# Side-chain changes in a minibinder against dTDP-4-dehydrorhamnose 3,5-epimerase

The starting design is a 70-residue minibinder that rests its second and third helices on a loop-rich, largely acidic surface of bacterial dTDP-4-dehydrorhamnose 3,5-epimerase. All structures and binding effects are model predictions, and experiments might show otherwise.

Target sequence: MDVIALDIPEVKIITPRRFSDDRGFFSESYNARAFKAAGVEVDFVQDNHSYSARKGTVRGLHFQAPPHAQSKLVRVLRGSIIDVAVDARKASPTFGKWVKAELSAENGKQIFVPKGFLHGFLTLEPDTEVAYKVDAFYDGASDGSVKWNDPDLAIDWGVDDDEASLSDKDAKAQSWRDFKSPF

Starting design: QNFFSSSGLSSAEREEIRRILSEMLRTVMELKAELKARKISSPADEQRREEILEFLKAIKRELQALIREM

A model of the two together, with the target as the first chain:
């Protein structure tokens, strides 16, 4: 199992080993002991699955406020994404900074996004399927968002904005300047 | 090597430059949105629009890179 800390080191890329033969591969896509040893020491309680038909589908940037804050462990079942985490912790030296990674079914990479980060992704292929674990249940009253292409965040998604498709909610999300972080 | 970190600029000067670059990026994004929304019925005007959009796209990319260096 390979573990890499990103430029904001609380965000980690984890690549579980794959055991390959003529049939394909086997992988322990999550193992609580191994992931705890890698620095992912949370109790996941809910798994989510998304399907996005179109390339350039954006979901995010999302969070849940305390006491319903979520850590996320994200992997791709089919296709590929750019996954982005934004540091929303007000006391952090990297507040308002972001990191990204390309995750795909082929590369087997997973991203761990701790509580206090905004999260989003953009699909690089059609028919992309994303699965992720969270350590707190969905709570609609705590659910919040910030605009994915905010110019103060200046996230480089690797594509032009007109190549993206978003829900109305995500497209109308508040600006970073207007965001009062609960973290 | 990041130019801005090697230039001797103070933290305050770097933050001011970042703010200015972010305002420029906001303007570019607004111009792109307005131009894309404009109704155009002429093939020549459509070609001109595409040329301007490609130019703004390149500027946007450069602004994002500079902001990242702050």
């Amino acid at each position: 199992m390979d573990v890499i800390a990103l430029d904001i080191p609380e965000v980690k890329i984890i690549t579980p080993r794959r055991f390959s033969d003529d049939r394909g591969f086997f992988s322990e896509s999550y193992n609580a002991r191994a992931f705890k040893a890698a620095g992912v020491e949370v109790d996941f309680v809910q798994d989510n699955h998304s399907y996005s038909a179109r390339k350039g589908t954006v979901r995010g940037l999302h969070f849940q406020a305390p006491p319903h804050a979520q850590s996320k462990l994200v992997r791709v079942l089919r296709g590929s994404i750019i996954d982005v985490a934004v540091d929303a912790r007000k006391a952090s030296p990297t507040f308002g900074k972001w990191v990204k990674a390309e995750l795909s079914a082929e590369n087997g990479k997973q991203i761990f996004v701790p509580k206090g980060f905004l999260h989003g992704f953009l699909t690089l292929e059609p028919d992309t399927e994303v699965a992720y674990k969270v350590d707190a249940f969905y709570d609609g009253a705590s659910d919040g968002s910030v605009k994915w292409n905010d110019p103060d965040l200046a996230i480089d998604w690797g594509v032009d904005d007109d190549e993206a498709s978003l829900s109305d909610k995500d497209a109308k999300a508040q600006s970073w300047r207007d965001f009062k972080s609960p973290f | 090597q990041n130019f801005f970190s090697s230039s001797g600029l103070s933290s305050a000067e770097r933050e001011e430059i970042r703010r200015i670059l972010s305002e420029m990026l906001r303007t570019v994004m607004e111009l792109k949105a307005e131009l894309k929304a404009r109704k155009i019925s002429s093939p020549a005007d459509e070609q001109r629009r595409e040329e301007i959009l490609e130019f703004l796209k390149a500027i946007k990319r450069e602004l994002q890179a500079l902001i990242r260096e702050m």

Helix 2 crosses target N149, P151, D152 and A154, while helix 3 reaches from target D160 to W98. Lysines on both helices face the target's acidic stretch, D160 to D162.

## The acidic stretch and helix 2

Round 1 makes K57R in helix 3, where the lysine rests against target D160. With this mutation in place, the binder is predicted to bind about as before. The arginine adds salt bridges to target D160 and D162, perhaps too exposed to water to bring much benefit. The starting design remains the current lead.

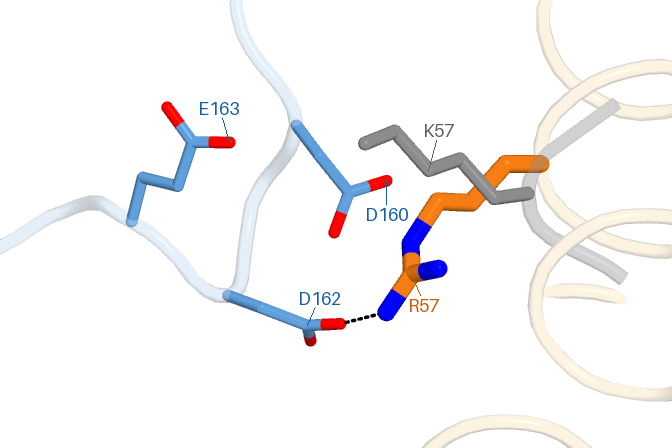
K57R near target D160, D162 and E163, with the old side chain gray, the new one orange and target residues blue. The close-ups each come from a single predicted structure, whose polar contacts are dashed; the description keeps to bonds found in a majority of the models.

Round 2 tests L25F at a helix 2 leucine that touches target P151 and A154. This variant underperforms the current lead in predicted binding and is dropped. Phenylalanine meets the same residues, suggesting that its rigid ring fits them less well.

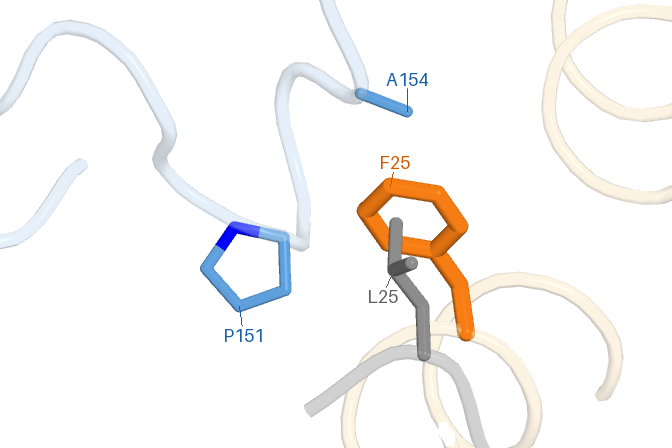
L25F beside target P151 and A154.

Round 3 introduces T27A at a helix 2 position with no lasting target contact. Modelled engagement is comparable to the current lead's. Alanine also stays clear of the target, which probably explains the result, and T27 is retained.

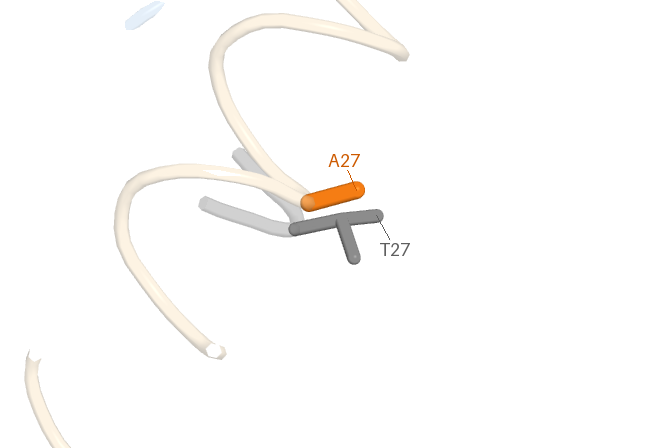
T27A, with no target residue close enough to draw.

Round 4 makes S22E in helix 2, replacing a serine that hydrogen-bonds to the target's P151 backbone and lies against D152. The predicted consequence is roughly preserved binding, and serine stays. Glutamate finds no steady partner and the binder shifts: its R18 leaves target D152 and K97, while its E30 replaces E23 in pairing with target R177. Further contacts with target A154 and D156 may help offset the losses.

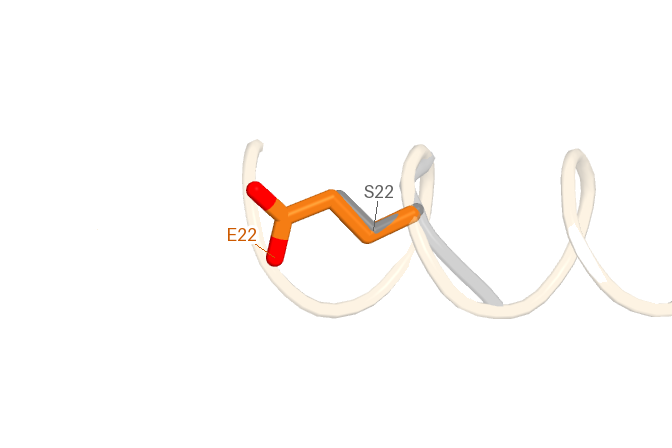
S22E, with the old binder overlaid on the new pose and no target residue close enough to draw.

Round 5 uses E23D to shorten the helix 2 side chain that forms a salt bridge with target R177. The computed interface is likely better, and this variant becomes the current lead. Aspartate keeps the same bridge, so the contacts alone do not explain the gain. A shorter side chain may give up less freedom on pairing.

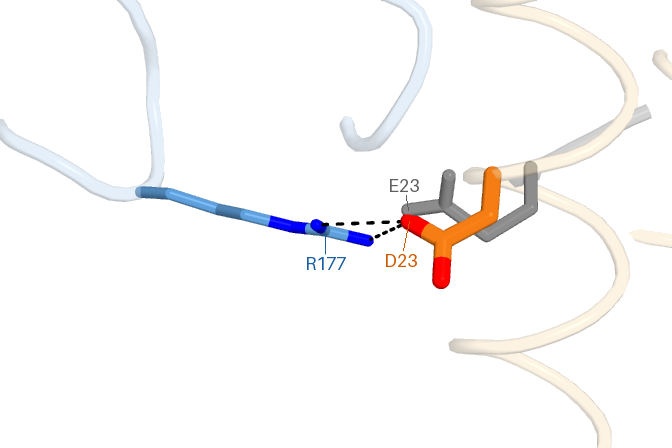
E23D beside target R177.

## Around target P151 and W98

Round 6 combines R26I and R68Y. In helix 2, R26 touches target P151 and pairs with D152, close to the like charge of target R177. In helix 3, R68 lies against target W98 and hydrogen-bonds to its backbone. With both mutations, the binder is expected to bind more loosely, and neither is kept. Tyrosine retains the W98 contacts and adds a backbone hydrogen bond with target K97, while isoleucine touches only P151. Losing the D152 salt bridge is a plausible cause, but the mutations are not tested separately.

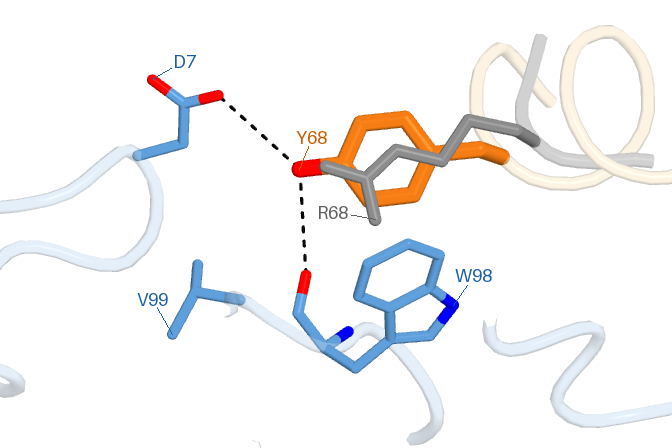
R68Y near target D7, W98 and V99.

Round 7 tries S22L, where the current lead's serine hydrogen-bonds to target D152 and the P151 backbone. The variant falls far short of the current lead in predicted binding and is discarded. It has no reliable modelled placement, so its contacts cannot be read. The site seems tight: flexible, polar glutamate is accommodated through a shift, whereas branched, nonpolar leucine may have no such escape.

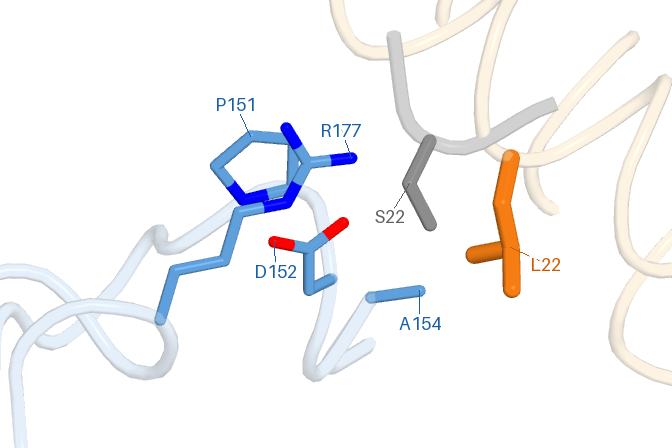
S22L with target P151, D152, A154 and R177.

Round 8 makes M29F at a helix 2 methionine resting on target N149. Predicted engagement is reduced, so methionine stays. The ring instead meets target P151 and D161, and binder Q64 loses its hydrogen bond to the target's I155 backbone. Despite new contacts elsewhere, the stiffer side chain seems to disturb the fit.

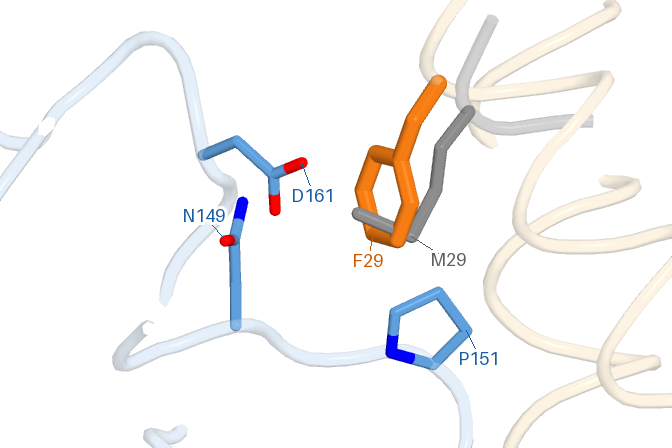
M29F among target N149, P151 and D161.

Round 9 returns to the leucine over target P151 and A154 with L25Y. The computed consequence is weakened binding, and the mutation is rejected. Tyrosine keeps the P151 contact but loses A154. Together with L25F, this suggests that aromatic rings suit this small nonpolar patch poorly.

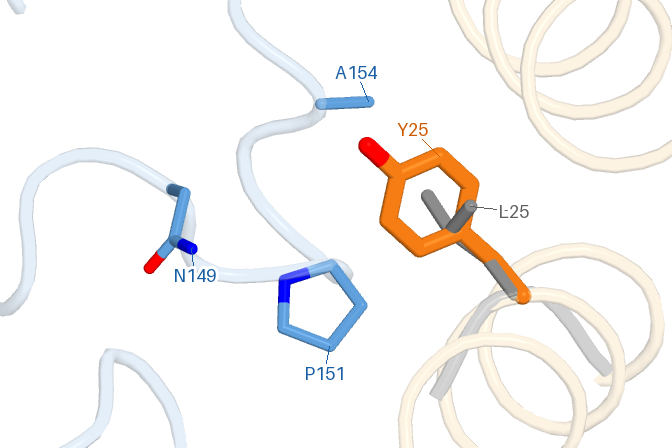
L25Y near target N149, P151 and A154.

Round 10 applies R68Q to the arginine lying against target W98. The predicted interface is likely on a par with that of the current lead, which stands. Glutamine also touches and hydrogen-bonds to W98, so a positive charge appears unnecessary here.

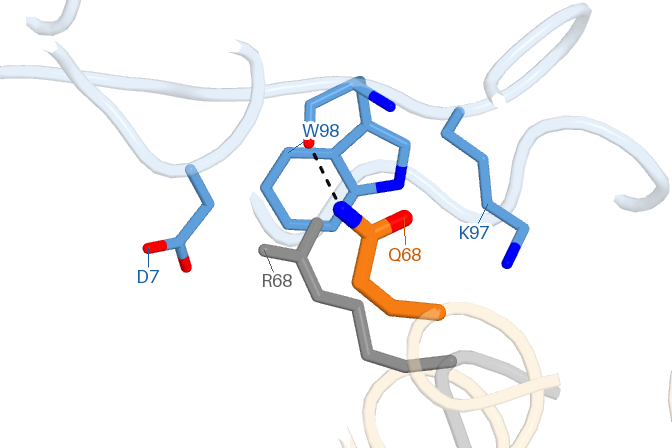
R68Q near target D7, K97 and W98.

## From target A154 to D162

Round 11 makes Q64R in helix 3, where glutamine hydrogen-bonds to the backbone of target I155. With arginine in place, the binder is predicted to bind more tightly and becomes the current lead, carrying E23D as well. The backbone bond gives way to a salt bridge with target D161. Binder K32 also gains a bridge to target D162, binder K60 to target D160, and binder R68 bonds to the target's A154 backbone. Better charge matching along the acidic stretch is the likely reason.

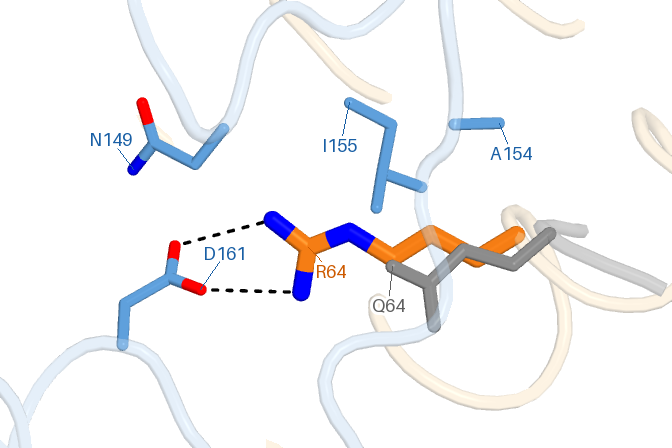
Q64R among target N149, A154, I155 and D161.

Round 12 pairs L25I with K57H, at residues that now touch target P151 and D160, respectively. The pair trails the current lead in modelled binding and is dropped. Both new side chains keep their partners, but binder K60 loses its bridge to target D160 and binder R68 its bond to target A154, although other contacts form. Isoleucine's branching near the backbone or histidine's largely absent charge could be responsible.

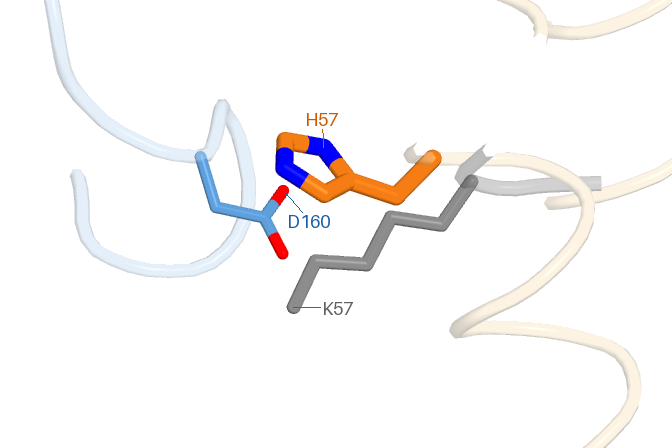
K57H beside target D160.

Round 13 tests K32R at a helix 2 lysine that bridges target D160 and D162. Expected engagement is similar to the current lead's, and lysine is retained. Arginine pairs only with D162, suggesting that a nearby positive charge suffices without the exact pairing.

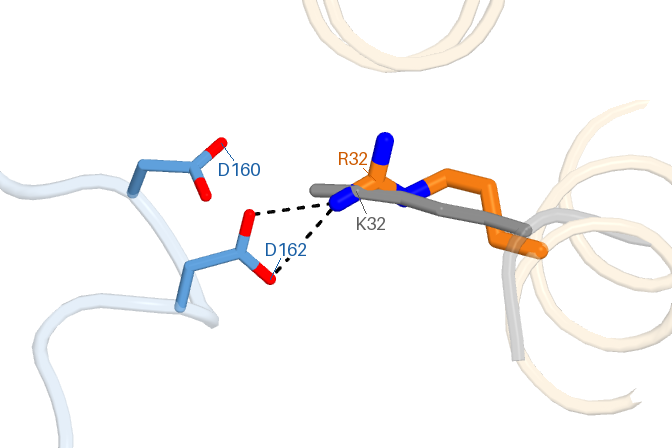
K32R beside target D160 and D162.

## Target D152, W98 and the periphery

Round 14 combines S22A and R68N. The serine touches and hydrogen-bonds to target D152, while the arginine lies against target W98 and D156 and bonds to the A154 backbone. The predicted consequence is strengthened binding, and both mutations enter the current lead. Alanine stays against D152 without the hydrogen bond. Asparagine leaves D156, keeps the other contacts and hydrogen-bonds to W98, and binder R64 now touches target A154. Smaller side chains may seat the helices better, and alanine favors helix formation, but neither mutation can be credited alone.

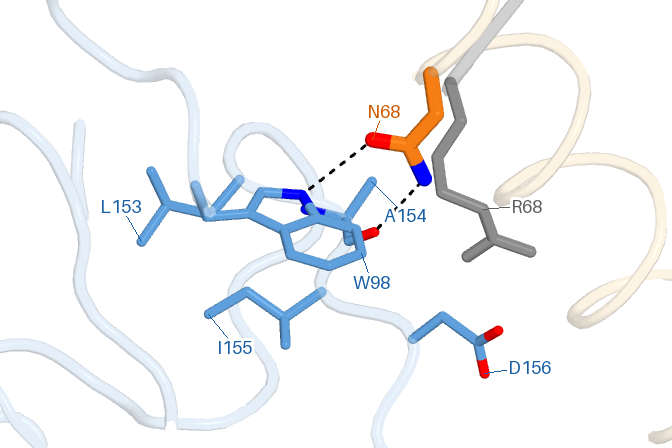
R68N with target W98 and L153 through D156.

Round 15 makes E46Q, neutralizing a helix 3 glutamate with no stable target partner. The computed interface is likely as good as before, and glutamate stays. Glutamine finds no partner either, so this charge probably matters little to binding.

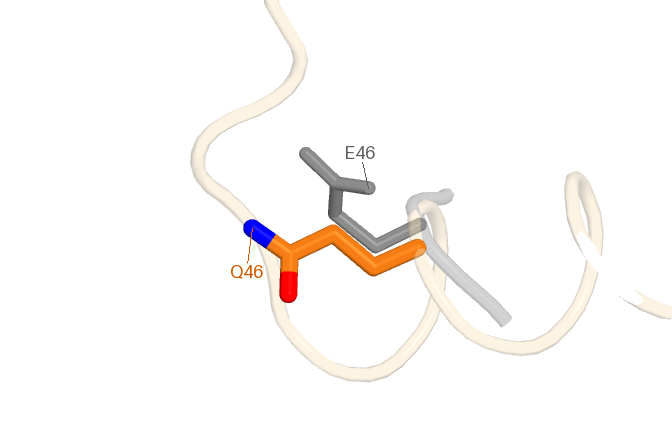
E46Q, with no target residue near enough to show.

Round 16 reverses a charge with E51R, also in helix 3 and without lasting target contact. With this change, the binder is expected to hold the target much as before, and the current lead stands. The arginine makes no steady contact, apparently lying too far from the target's acids to help.

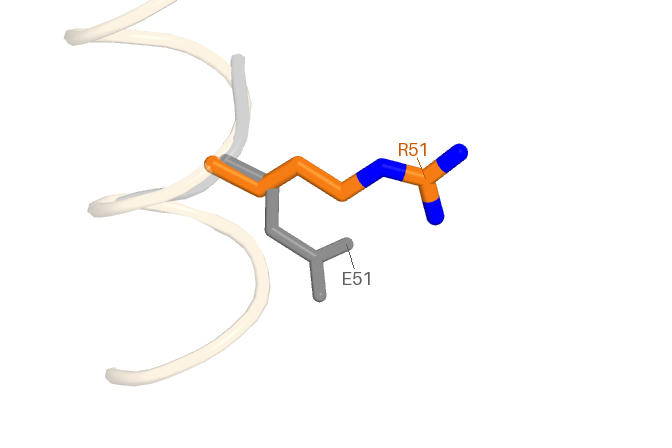
E51R, with no target residue within drawing range.

Round 17 pairs S5A, off the interface in helix 1, with R18K in helix 2. The arginine hydrogen-bonds to the backbone of target D152 and sits near the positive charge of target K97. The variant roughly matches the current lead in predicted binding and is not carried forward. Alanine remains off the interface, and lysine stays near K97 but loses the hydrogen bond, which therefore seems dispensable.

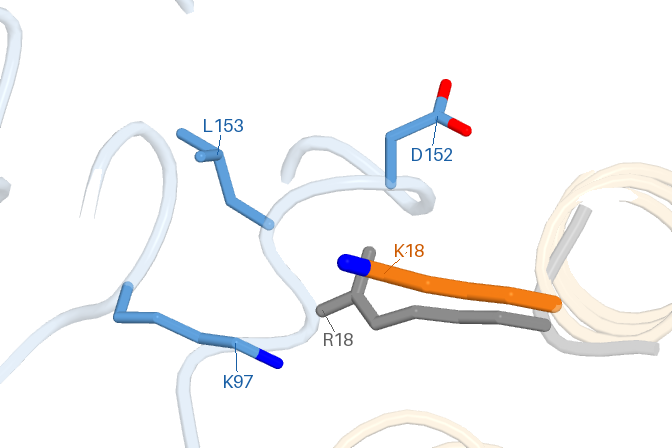
R18K near target K97, D152 and L153.

## The whole interface

The best design carries S22A, E23D, Q64R and R68N. It is predicted to bind far better than the starting design, and its interface is modelled with confidence.

Final design: QNFFSSSGLSSAEREEIRRILADMLRTVMELKAELKARKISSPADEQRREEILEFLKAIKRELRALINEM

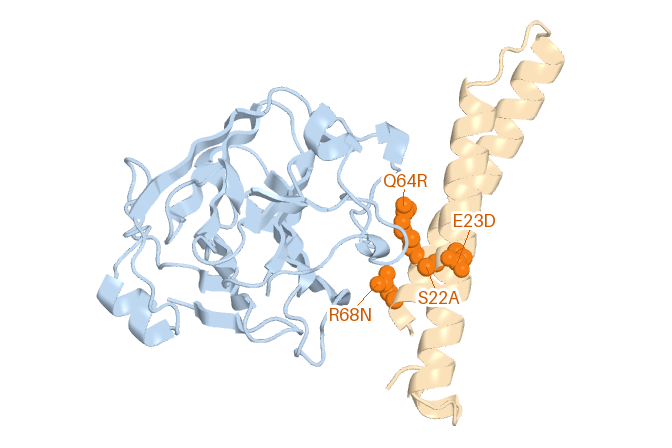
The final complex, with the target pale blue, the binder pale orange and side chains that differ from the start as orange spheres.

The predictions favor a nonaromatic, nonpolar center, with binder L25, M29 and the untested I67 covering target N149, P151 and A154. Around it they favor complementary charges: binder K32, K36, K57, K60 and R64 toward target D160 to D162, a short acid at binder position 23 for target R177, and probably binder R26 for target D152. Alanine at binder position 22, against target D152, is favored in combination with a compact, polar asparagine at binder position 68, against target W98.

On the binder, the predictions argue against leucine at position 22, aromatic rings at 25 or 29, and the pairs R26I with R68Y and L25I with K57H. They show no clear gain from exchanging lysine and arginine, or from changing residues that do not reach the target.